# Antibody Fv variants against a Bacillota RNA polymerase sigma factor

The target was an RNA polymerase sigma factor from Bacillota, possibly a single domain of it.

Target sequence: MHFTIYVSDETLGTVLHRLSEKQRSAILLRYFQGMNDRKISELYHVSRSAICSRRTRGLRKLKMLLSEGK

Starting Fv, with the heavy chain (HC) and light chain (LC) each numbered sequentially: VH: EVKLVESGGGLVQPGGSLRLSCATSGFILRDYFMAWVRQPPGKALEWLAFILQLGDLETTDYSASVKGRFTISRDNSQSILYLQMNTLRAEDSATYYCARFNDTYMAMAYWGQGTLVTVSA VL: QVLMTQTPLSLPVSLGDQASISCRSSQSLVDDDGDEYLEWYLQKPGQSPKLLIYKVSNRASGVPDRFSGSGSGTDFTLKISRVEAEDLGVYYCFQDLASLATFGGGTKLEIK

Backbone model:
């Protein structure tokens, strides 16, 4: 499944590309497109808990990556 | 120096509510991932909740044992992390710890000393 | 929910011995990027937990090099090359890959 989502923060956009596609997609759909985990789970044909895991792990990974740039 | 101090524990009846506080200092609370972990007397540690913050991106996550009953929240201006506990049960009796993640490797590197909650009729 | 099984439950040792503690997860702890998020904590008597190891094998700041972590997938080991009195307490493995982070049941390291 391909999505094109425009990210205005260049630093965040650069770091987002370092996530896995599963983690990046979950974050972009939830926080930039406003889609809840139920809708994302239906879109990807996986459990809601799997989407929640992708999203939360992705946020933790982003925090680590942004901290490396400091 | 990073410091975490839990408070608000005590004796409460089943079905009751209690709010725990974790006073934080030595860091800007908004910038760090935080957790609550509990330990019943003589038993293993149990993770309860995370609050994950990255700029405007925020989410919370709960263990199945407390989801729907407990709420993690924060007051960034006062540097206090909270755990609101509703519909308390005897199995919720434990020492409750707050913890802060190290932001480089995302593990719970800083812990408070804990506050005791006893749920008894 | 990921089940974390620690063995042994209790590990009596003499000071100076090597100790080995096992942690097994009910599913792989490897994330989508190939990283493994398995941690080890020590809780000394009367104290709060202390982080020892993160990401399987990395020692946290201030942790002596006699502590080493290893393993991958579902099987993980913490080794203490020469047990000292300050190492006594309960050791916990912890995973936070799955959405519901879990601790193992603990392994008590104690003197024979």
């Amino acid at each position: 499944m391909h999505f094109t989502i425009y990210v205005s923060d260049e630093t965040l956009g650069t770091v987002l590309h370092r996530l896995s596609e599963k983690q990046r997609s979950a974050i972009l759909l939830r926080y930039f497109q406003g889609m809840n985990d139920r809708k994302i789970s239906e879109l990807y044909h996986v459990s809601r808990s799997a989407i929640c895991s992708r999203r939360t792990r992705g946020l933790r990974k982003l925090k680590m990556l942004l901290s490396e740039g400091k | 120096e990073v410091k975490l101090v839990e408070s608000g524990g005590g004796l409460v009846q089943p079905g009751g509510s209690l709010r725990l506080s974790c006073a934080t200092s030595g860091f800007i609370l908004r910038d760090y991932f935080m957790a609550w972990v509990r330990q019943p007397p003589g038993k293993a540690l149990e993770w309860l909740a995370f609050i994950l913050q990255l700029g405007d991106l925020e989410t919370t996550d709960y263990s199945a044992s407390v989801k729907g009953r407990f709420t993690i929240s924060r007051d960034n201006s006062q540097s206090i992390l909270y755990l609101q506990m509703n519909t308390l049960r005897a199995e919720d009796s434990a020492t409750y710890y707050c913890a802060r993640f190290n932001d480089t490797y995302m593990a719970m590197a800083y812990w408070g000393q804990g506050t005791l909650v006893t749920v008894s009729a | 929910q990921v089940l974390m099984t620690q063995t042994p439950l209790s590990l009596p040792v003499s000071l100076g011995d090597q100790a080995s503690i096992s942690c097994r997860s009910s599913q792989s702890l490897v994330d989508d990027d190939g990283d493994e998020y398995l941690e080890w904590y020590l809780q000394k008597p009367g104290q709060s937990p202390k982080l020892l190891i993160y990401k399987v094998s990395n020692r946290a700041s201030g942790v002596p090099d006699r502590f080493s972590g290893s393993g991958s997938g579902t099987d993980f080991t913490l080794k203490i090359s020469r047990v000292e009195a300050e190492d006594l307490g309960v050791y916990y493995c912890f995973q936070d890959l799955a959405s519901l982070a879990t601790f193992g049941g603990g392994t008590k390291l104690e003197i024979k």

All structures and binding effects described here were predicted by computation, and none was measured.

Variant 1. LC Y37E, in CDR-L1, came out level with the starting design in the prediction. The tyrosine had packed against target R57, whereas the glutamate made no lasting contact. An acid beside an arginine might have formed a salt bridge, but none appeared, and the lost packing carried no evident cost. The starting sequence remained the working design.

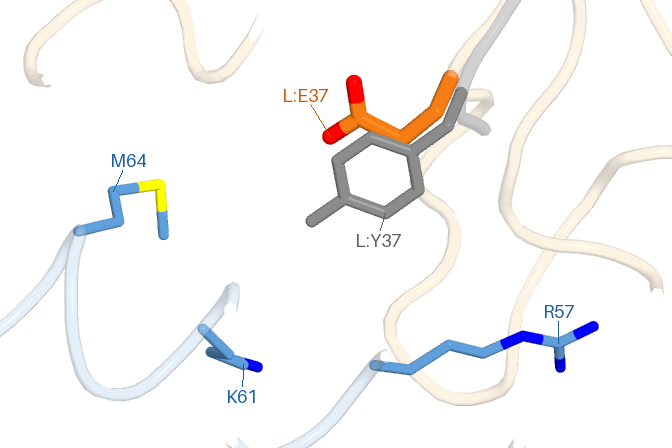
LC Y37E near target R57, K61 and M64, with the old side chain in gray, the new one in orange and target residues in blue. Each close-up shows one of several predicted models, with close polar atoms joined by dashes; the text counts only contacts that most of the models share.

Variant 2. HC F50G in CDR-H2 and HC T104I in CDR-H3 together left the predicted standing about the same. HC F50 had only grazed target R60, and glycine lost that contact. At HC 104, threonine and isoleucine both just reached target M64, so the more hydrophobic side chain found no extra surface to cover. Neither change was kept.

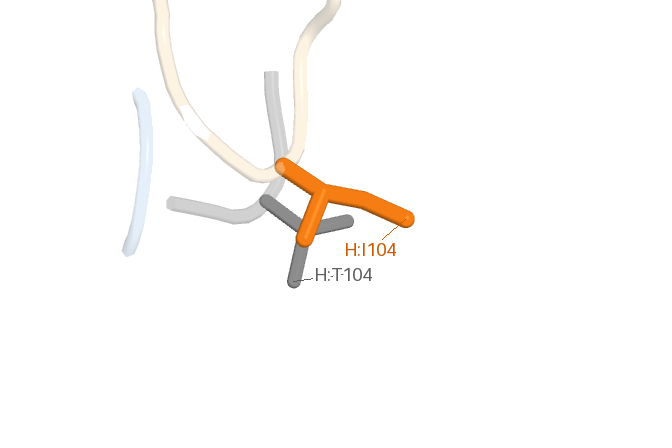
HC T104I, with no target residue close enough to be drawn.

Variant 3. With HC Y105S, in CDR-H3, the design came out neither ahead nor behind in the prediction. The tyrosine had brushed target M64, and the smaller serine had no stable contact. Elsewhere, HC L57 gained packing on target F32 and HC D61 formed a salt bridge with target R55, without a net benefit. The aromatic ring appeared dispensable, but the working design retained it.

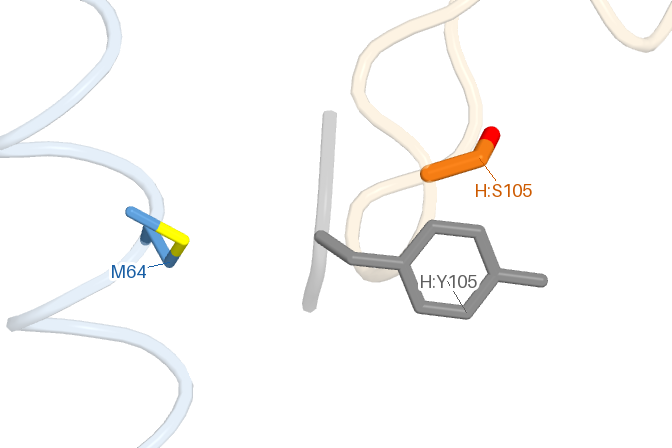
HC Y105S beside target M64.

Variant 4. HC L54V in CDR-H2, combined with LC S99I in CDR-L3, came out ahead in the prediction. HC L54 had packed on target L62, K63 and L66. The shorter valine kept L62 and K63 but exchanged L66 for L59, a turn earlier on the target helix. LC S99 had lightly touched target S49 and C52, while isoleucine packed on C52, a fairly nonpolar partner. The backbone of HC E58 also gained a hydrogen bond to target Y31. Better hydrophobic fit at either site could explain the gain, and the two effects were not separated. Both changes entered the working design.

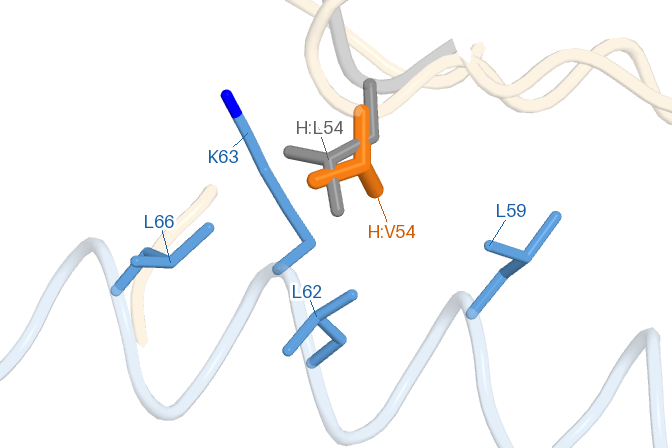
HC L54V among target L59, L62, K63 and L66.

Variant 5. HC D31N in CDR-H1 and LC A101Y in CDR-L3 jointly came out ahead of the working design in the prediction. HC 31 hydrogen-bonded to target K63 through its backbone both before and after, so that bond did not require a negative charge. LC A101 had made no persistent contact, but the longer tyrosine reached target R60 with a hydrogen bond. HC L52 gained packing on target L59, HC D103 packed on target K63 in place of HC F33, and the LC I99 backbone bonded to target S53. The new bond to R60 was a plausible source of the gain, although the tyrosine was not tested alone. Both changes were carried forward.

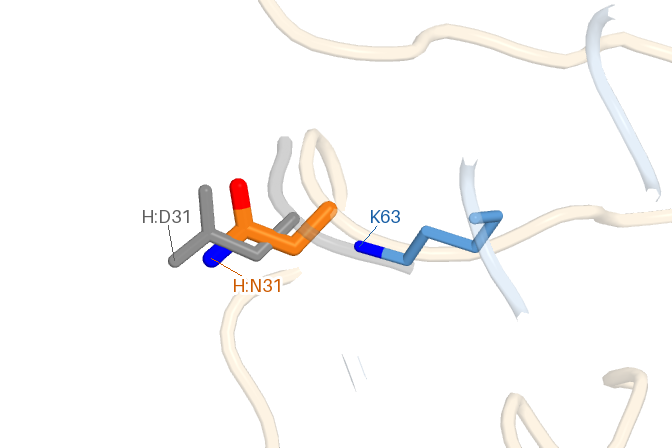
HC D31N beside target K63.

Variant 6. HC L57G, in CDR-H2, came out far behind in the prediction. The leucine had packed against target Y31 and L59, bridging nonpolar side chains from separate helices. With glycine, the complex could no longer be modelled reliably, so no new contacts could be assigned. Removing the side chain probably took away a hydrophobic anchor, and glycine may also have loosened the loop. The leucine was retained.

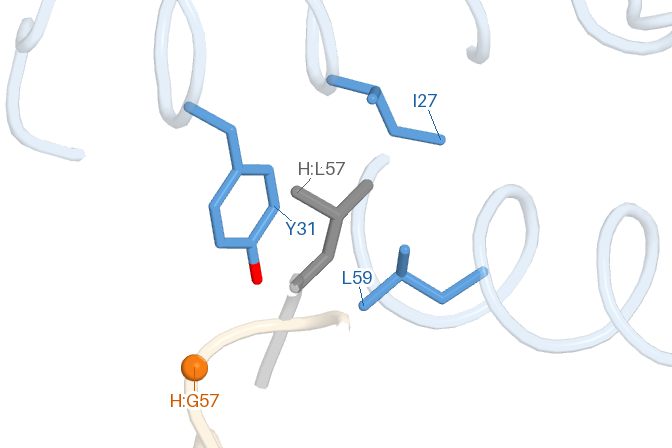
HC L57G laid onto the earlier design's pose, with target I27, Y31 and L59.

Variant 7. The prediction placed LC I99Q, in CDR-L3, level with the working design. Isoleucine had by then packed on target C52, S53 and T56 and made a backbone hydrogen bond to S53. Glutamine preserved only the packing on C52. The tie suggested that the other contacts added little and that the site tolerated a polar side chain able to reach the cysteine. Isoleucine stayed.

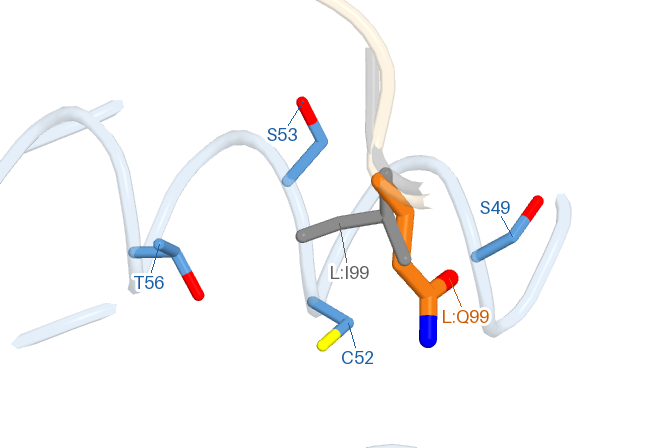
LC I99Q near target S49, C52, S53 and T56.

Variant 8. LC D32G in CDR-L1 and LC D96G in CDR-L3 put the design behind in the prediction. LC D32 had been in marginal contact with target S20 and K22, which glycine lost. LC D96 had packed on target R60, formed a salt bridge with it, and made backbone hydrogen bonds to R57 and R60. Glycine there kept only the backbone bond to R60. Nearby, LC Y101 lost its bond to target R60, and LC I99 lost its bond to target S53 and its packing on T56. Losing the charge partner of R60 was the likelier cause, though a contribution from LC D32G could not be excluded. Both aspartates were retained.

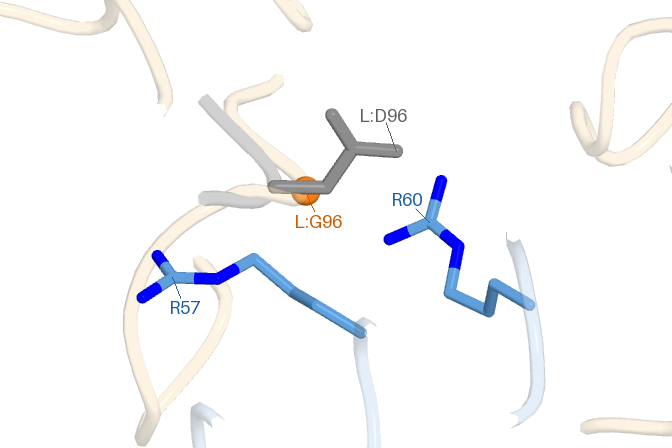
LC D96G beside target R57 and R60.

Variant 9. HC F33L, in CDR-H1, made no appreciable difference to the prediction. Leucine packed on target R60 as phenylalanine had, while LC I99 lost its packing on target T56. Arginine offers a hydrocarbon stretch beneath its charged tip, and an aliphatic partner apparently served as well as an aromatic one. The change was not adopted.

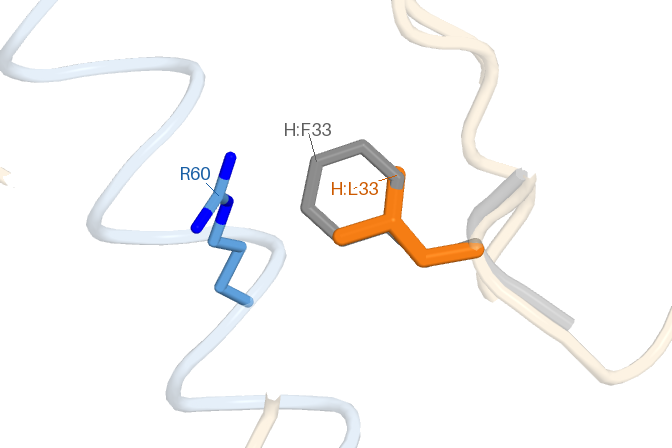
HC F33L against target R60.

Variant 10. LC D33E, in CDR-L1, came out even with the working design in the prediction. Both acids formed a salt bridge with target K61, presumably because the flexible lysine could accommodate the extra methylene group. The backbone bond from LC I99 to target S53 disappeared without an evident penalty. Aspartate remained in place.

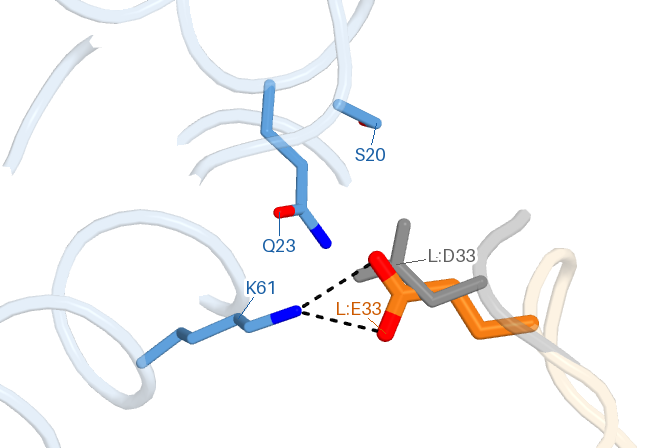
LC D33E near target S20, Q23 and K61.

Variant 11. Behind the working design in the prediction came HC L52V, a change in CDR-H2. Leucine had packed on target L59 and R60, whereas valine reached only L59. HC F50 also lost packing on target T56, and HC D103 lost its packing on target K63 and its hydrogen bond to S67. New packing of HC F33 on target K63 and a hydrogen bond from HC D61 to target T56 did not compensate. The shorter, beta-branched side chain probably fitted this space less well and shifted its neighbours. Leucine was kept.

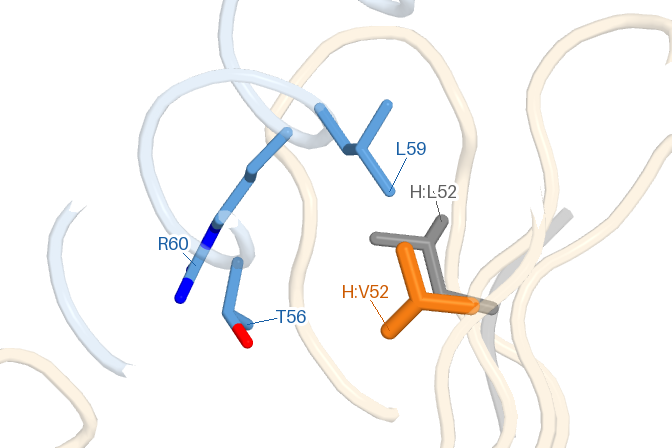
HC L52V near target T56, L59 and R60.

Variant 12. HC L52M in CDR-H2, paired with LC L97I in CDR-L3, came out behind in the prediction. Methionine packed on target T56 and R60 but gave up the leucine's contact with L59. LC L97 had made a backbone hydrogen bond to target R57, while isoleucine only skimmed S53 and R57. The bonds from LC I99 to target S53 and from LC Y101 to target R60 were lost, and HC F33 gained packing on target K63. Either a poorer fit at HC 52 or a disturbance of CDR-L3 by the beta-branched isoleucine could have been responsible. Both changes were discarded.

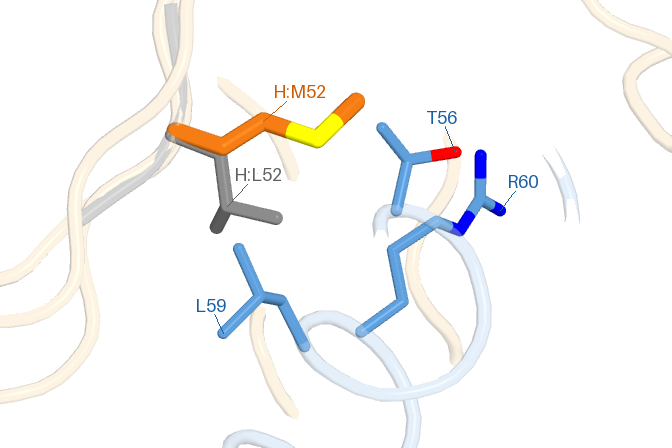
HC L52M near target T56, L59 and R60.

Variant 13. HC Y32A, in CDR-H1, came out ahead in the prediction. The tyrosine had no sustained contact with the target, and alanine made only slight contact with target K63. The backbone of HC Q53 gained a hydrogen bond to that lysine, while HC D103 lost its bond to target S67. The alanine's own contact hardly explained the gain. Removing the bulky ring may instead have let the neighbouring loops settle around K63. The change joined the working design.

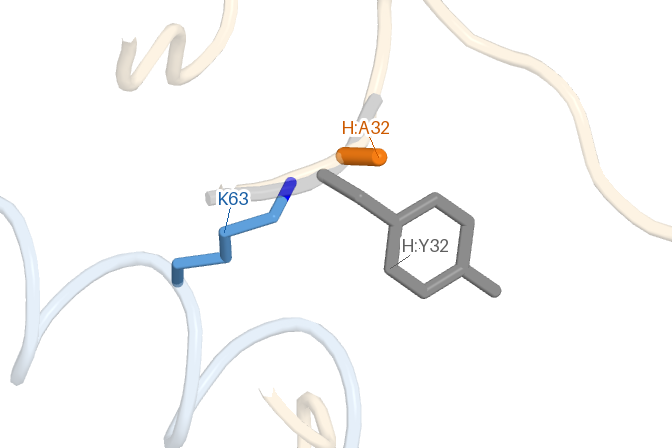
HC Y32A beside target K63.

Variant 14. For HC V54T, in CDR-H2, the predicted outcome was a tie. Threonine, which has nearly the shape of valine, preserved the packing on target L59, L62 and K63 and added a hydrogen bond to the L59 backbone. Meanwhile, target R60 lost the packing of HC L52 and the backbone bond from LC D96. These losses, or the cost of burying a hydroxyl group, may have offset the new bond. Valine was retained.

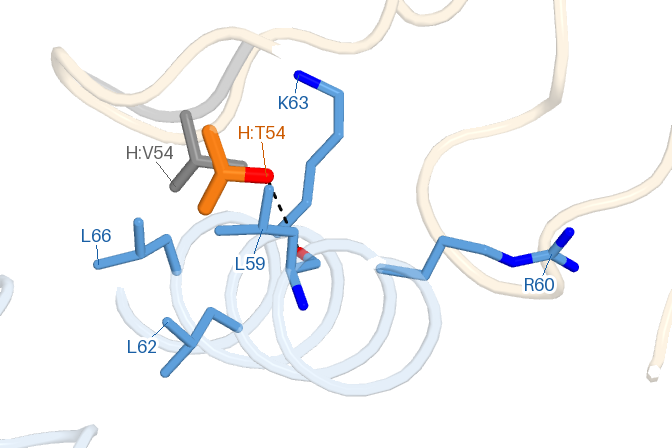
HC V54T among target L59, R60, L62, K63 and L66.

Variant 15. LC L97F, in CDR-L3, moved the design ahead in the prediction. Leucine and phenylalanine both packed on target R57 and hydrogen-bonded to it through the backbone. Elsewhere, HC L52 lost packing on target R60 and HC E58 lost its backbone bond to target Y31, so the contacts alone did not account for the gain. An aromatic face can interact favourably with an arginine's charged group, which may have improved an existing contact. The change was carried forward.

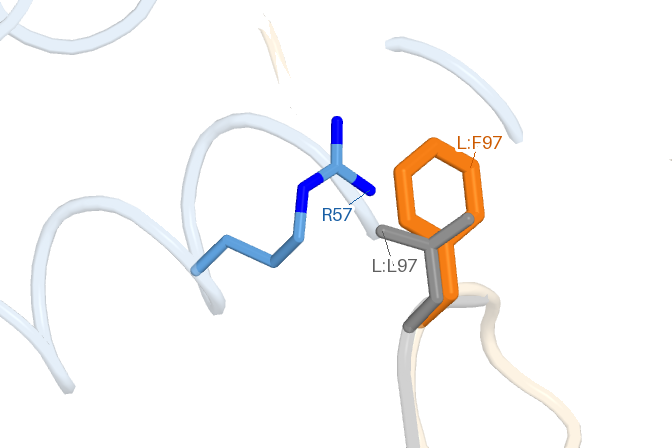
LC L97F against target R57.

Variant 16. HC D103H, in CDR-H3, came out about level in the prediction. The aspartate had been only loosely in touch with target K63, M64 and S67, and histidine packed on K63. Neither the firmer contact nor the removal of the charge had an evident net effect, and the working design was unchanged.

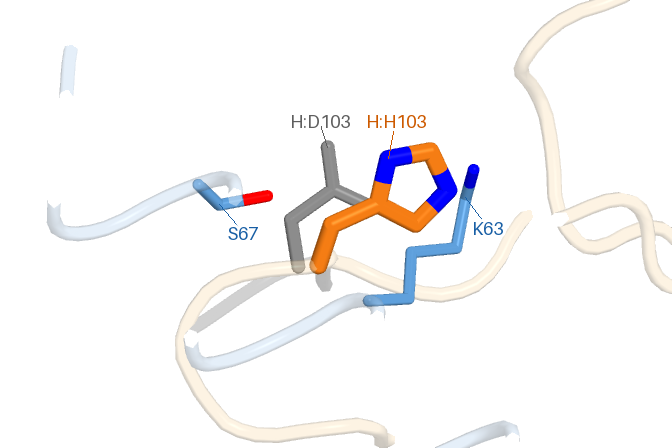
HC D103H near target K63 and S67.

The best design overall was variant 15, which came out far ahead of the start in the prediction and had a confidently modelled interface. It carried HC D31N, Y32A and L54V together with LC L97F, S99I and A101Y.

Final sequence: VH: EVKLVESGGGLVQPGGSLRLSCATSGFILRNAFMAWVRQPPGKALEWLAFILQVGDLETTDYSASVKGRFTISRDNSQSILYLQMNTLRAEDSATYYCARFNDTYMAMAYWGQGTLVTVSA VL: QVLMTQTPLSLPVSLGDQASISCRSSQSLVDDDGDEYLEWYLQKPGQSPKLLIYKVSNRASGVPDRFSGSGSGTDFTLKISRVEAEDLGVYYCFQDFAILYTFGGGTKLEIK

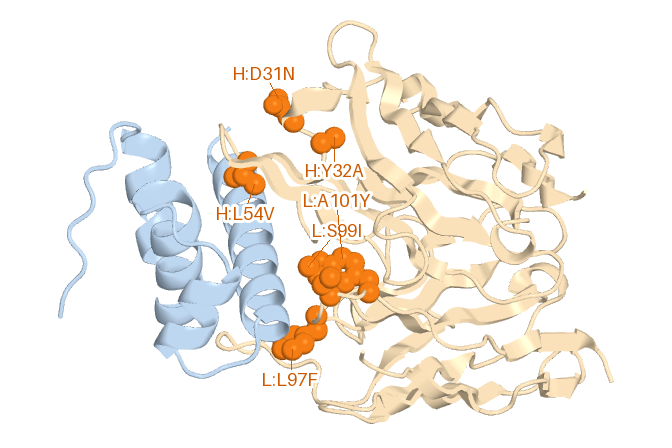
The whole final complex, with the target in pale blue, the binder in pale orange and the side chains that differ from the start as orange spheres.

The predictions favored a binder that covered the target's nonpolar patch at Y31, L59 and L62 with CDR-H2. Leucine at HC 57 appeared to anchor this patch, leucine was the preferred residue tried at HC 52, and a compact valine or threonine suited HC 54. Alongside, HC T59 hydrogen-bonded to target R55. Target K63 was held by the backbones of HC N31 and Q53 and by packing from HC F33, V54 and M106, with alanine favored over tyrosine at HC 32.

On the target's basic surface, the favored design paired acids with hydrophobic and aromatic side chains. Target K61 formed salt bridges with LC D31, D33 and D35, and glutamate served equally at LC 33. Target R60 received a salt bridge from LC D96, a hydrogen bond from LC Y101 and packing from HC F33 and M106, while target R57 was best matched by phenylalanine at LC 97. The predictions argued most strongly against glycine at HC 57. They also disfavored valine at HC 52, the pairing of HC L52M with LC L97I, and the joint removal of the acids at LC 32 and 96. The changes tried at HC 103 to 105, on the edge of the interface, brought no predicted benefit.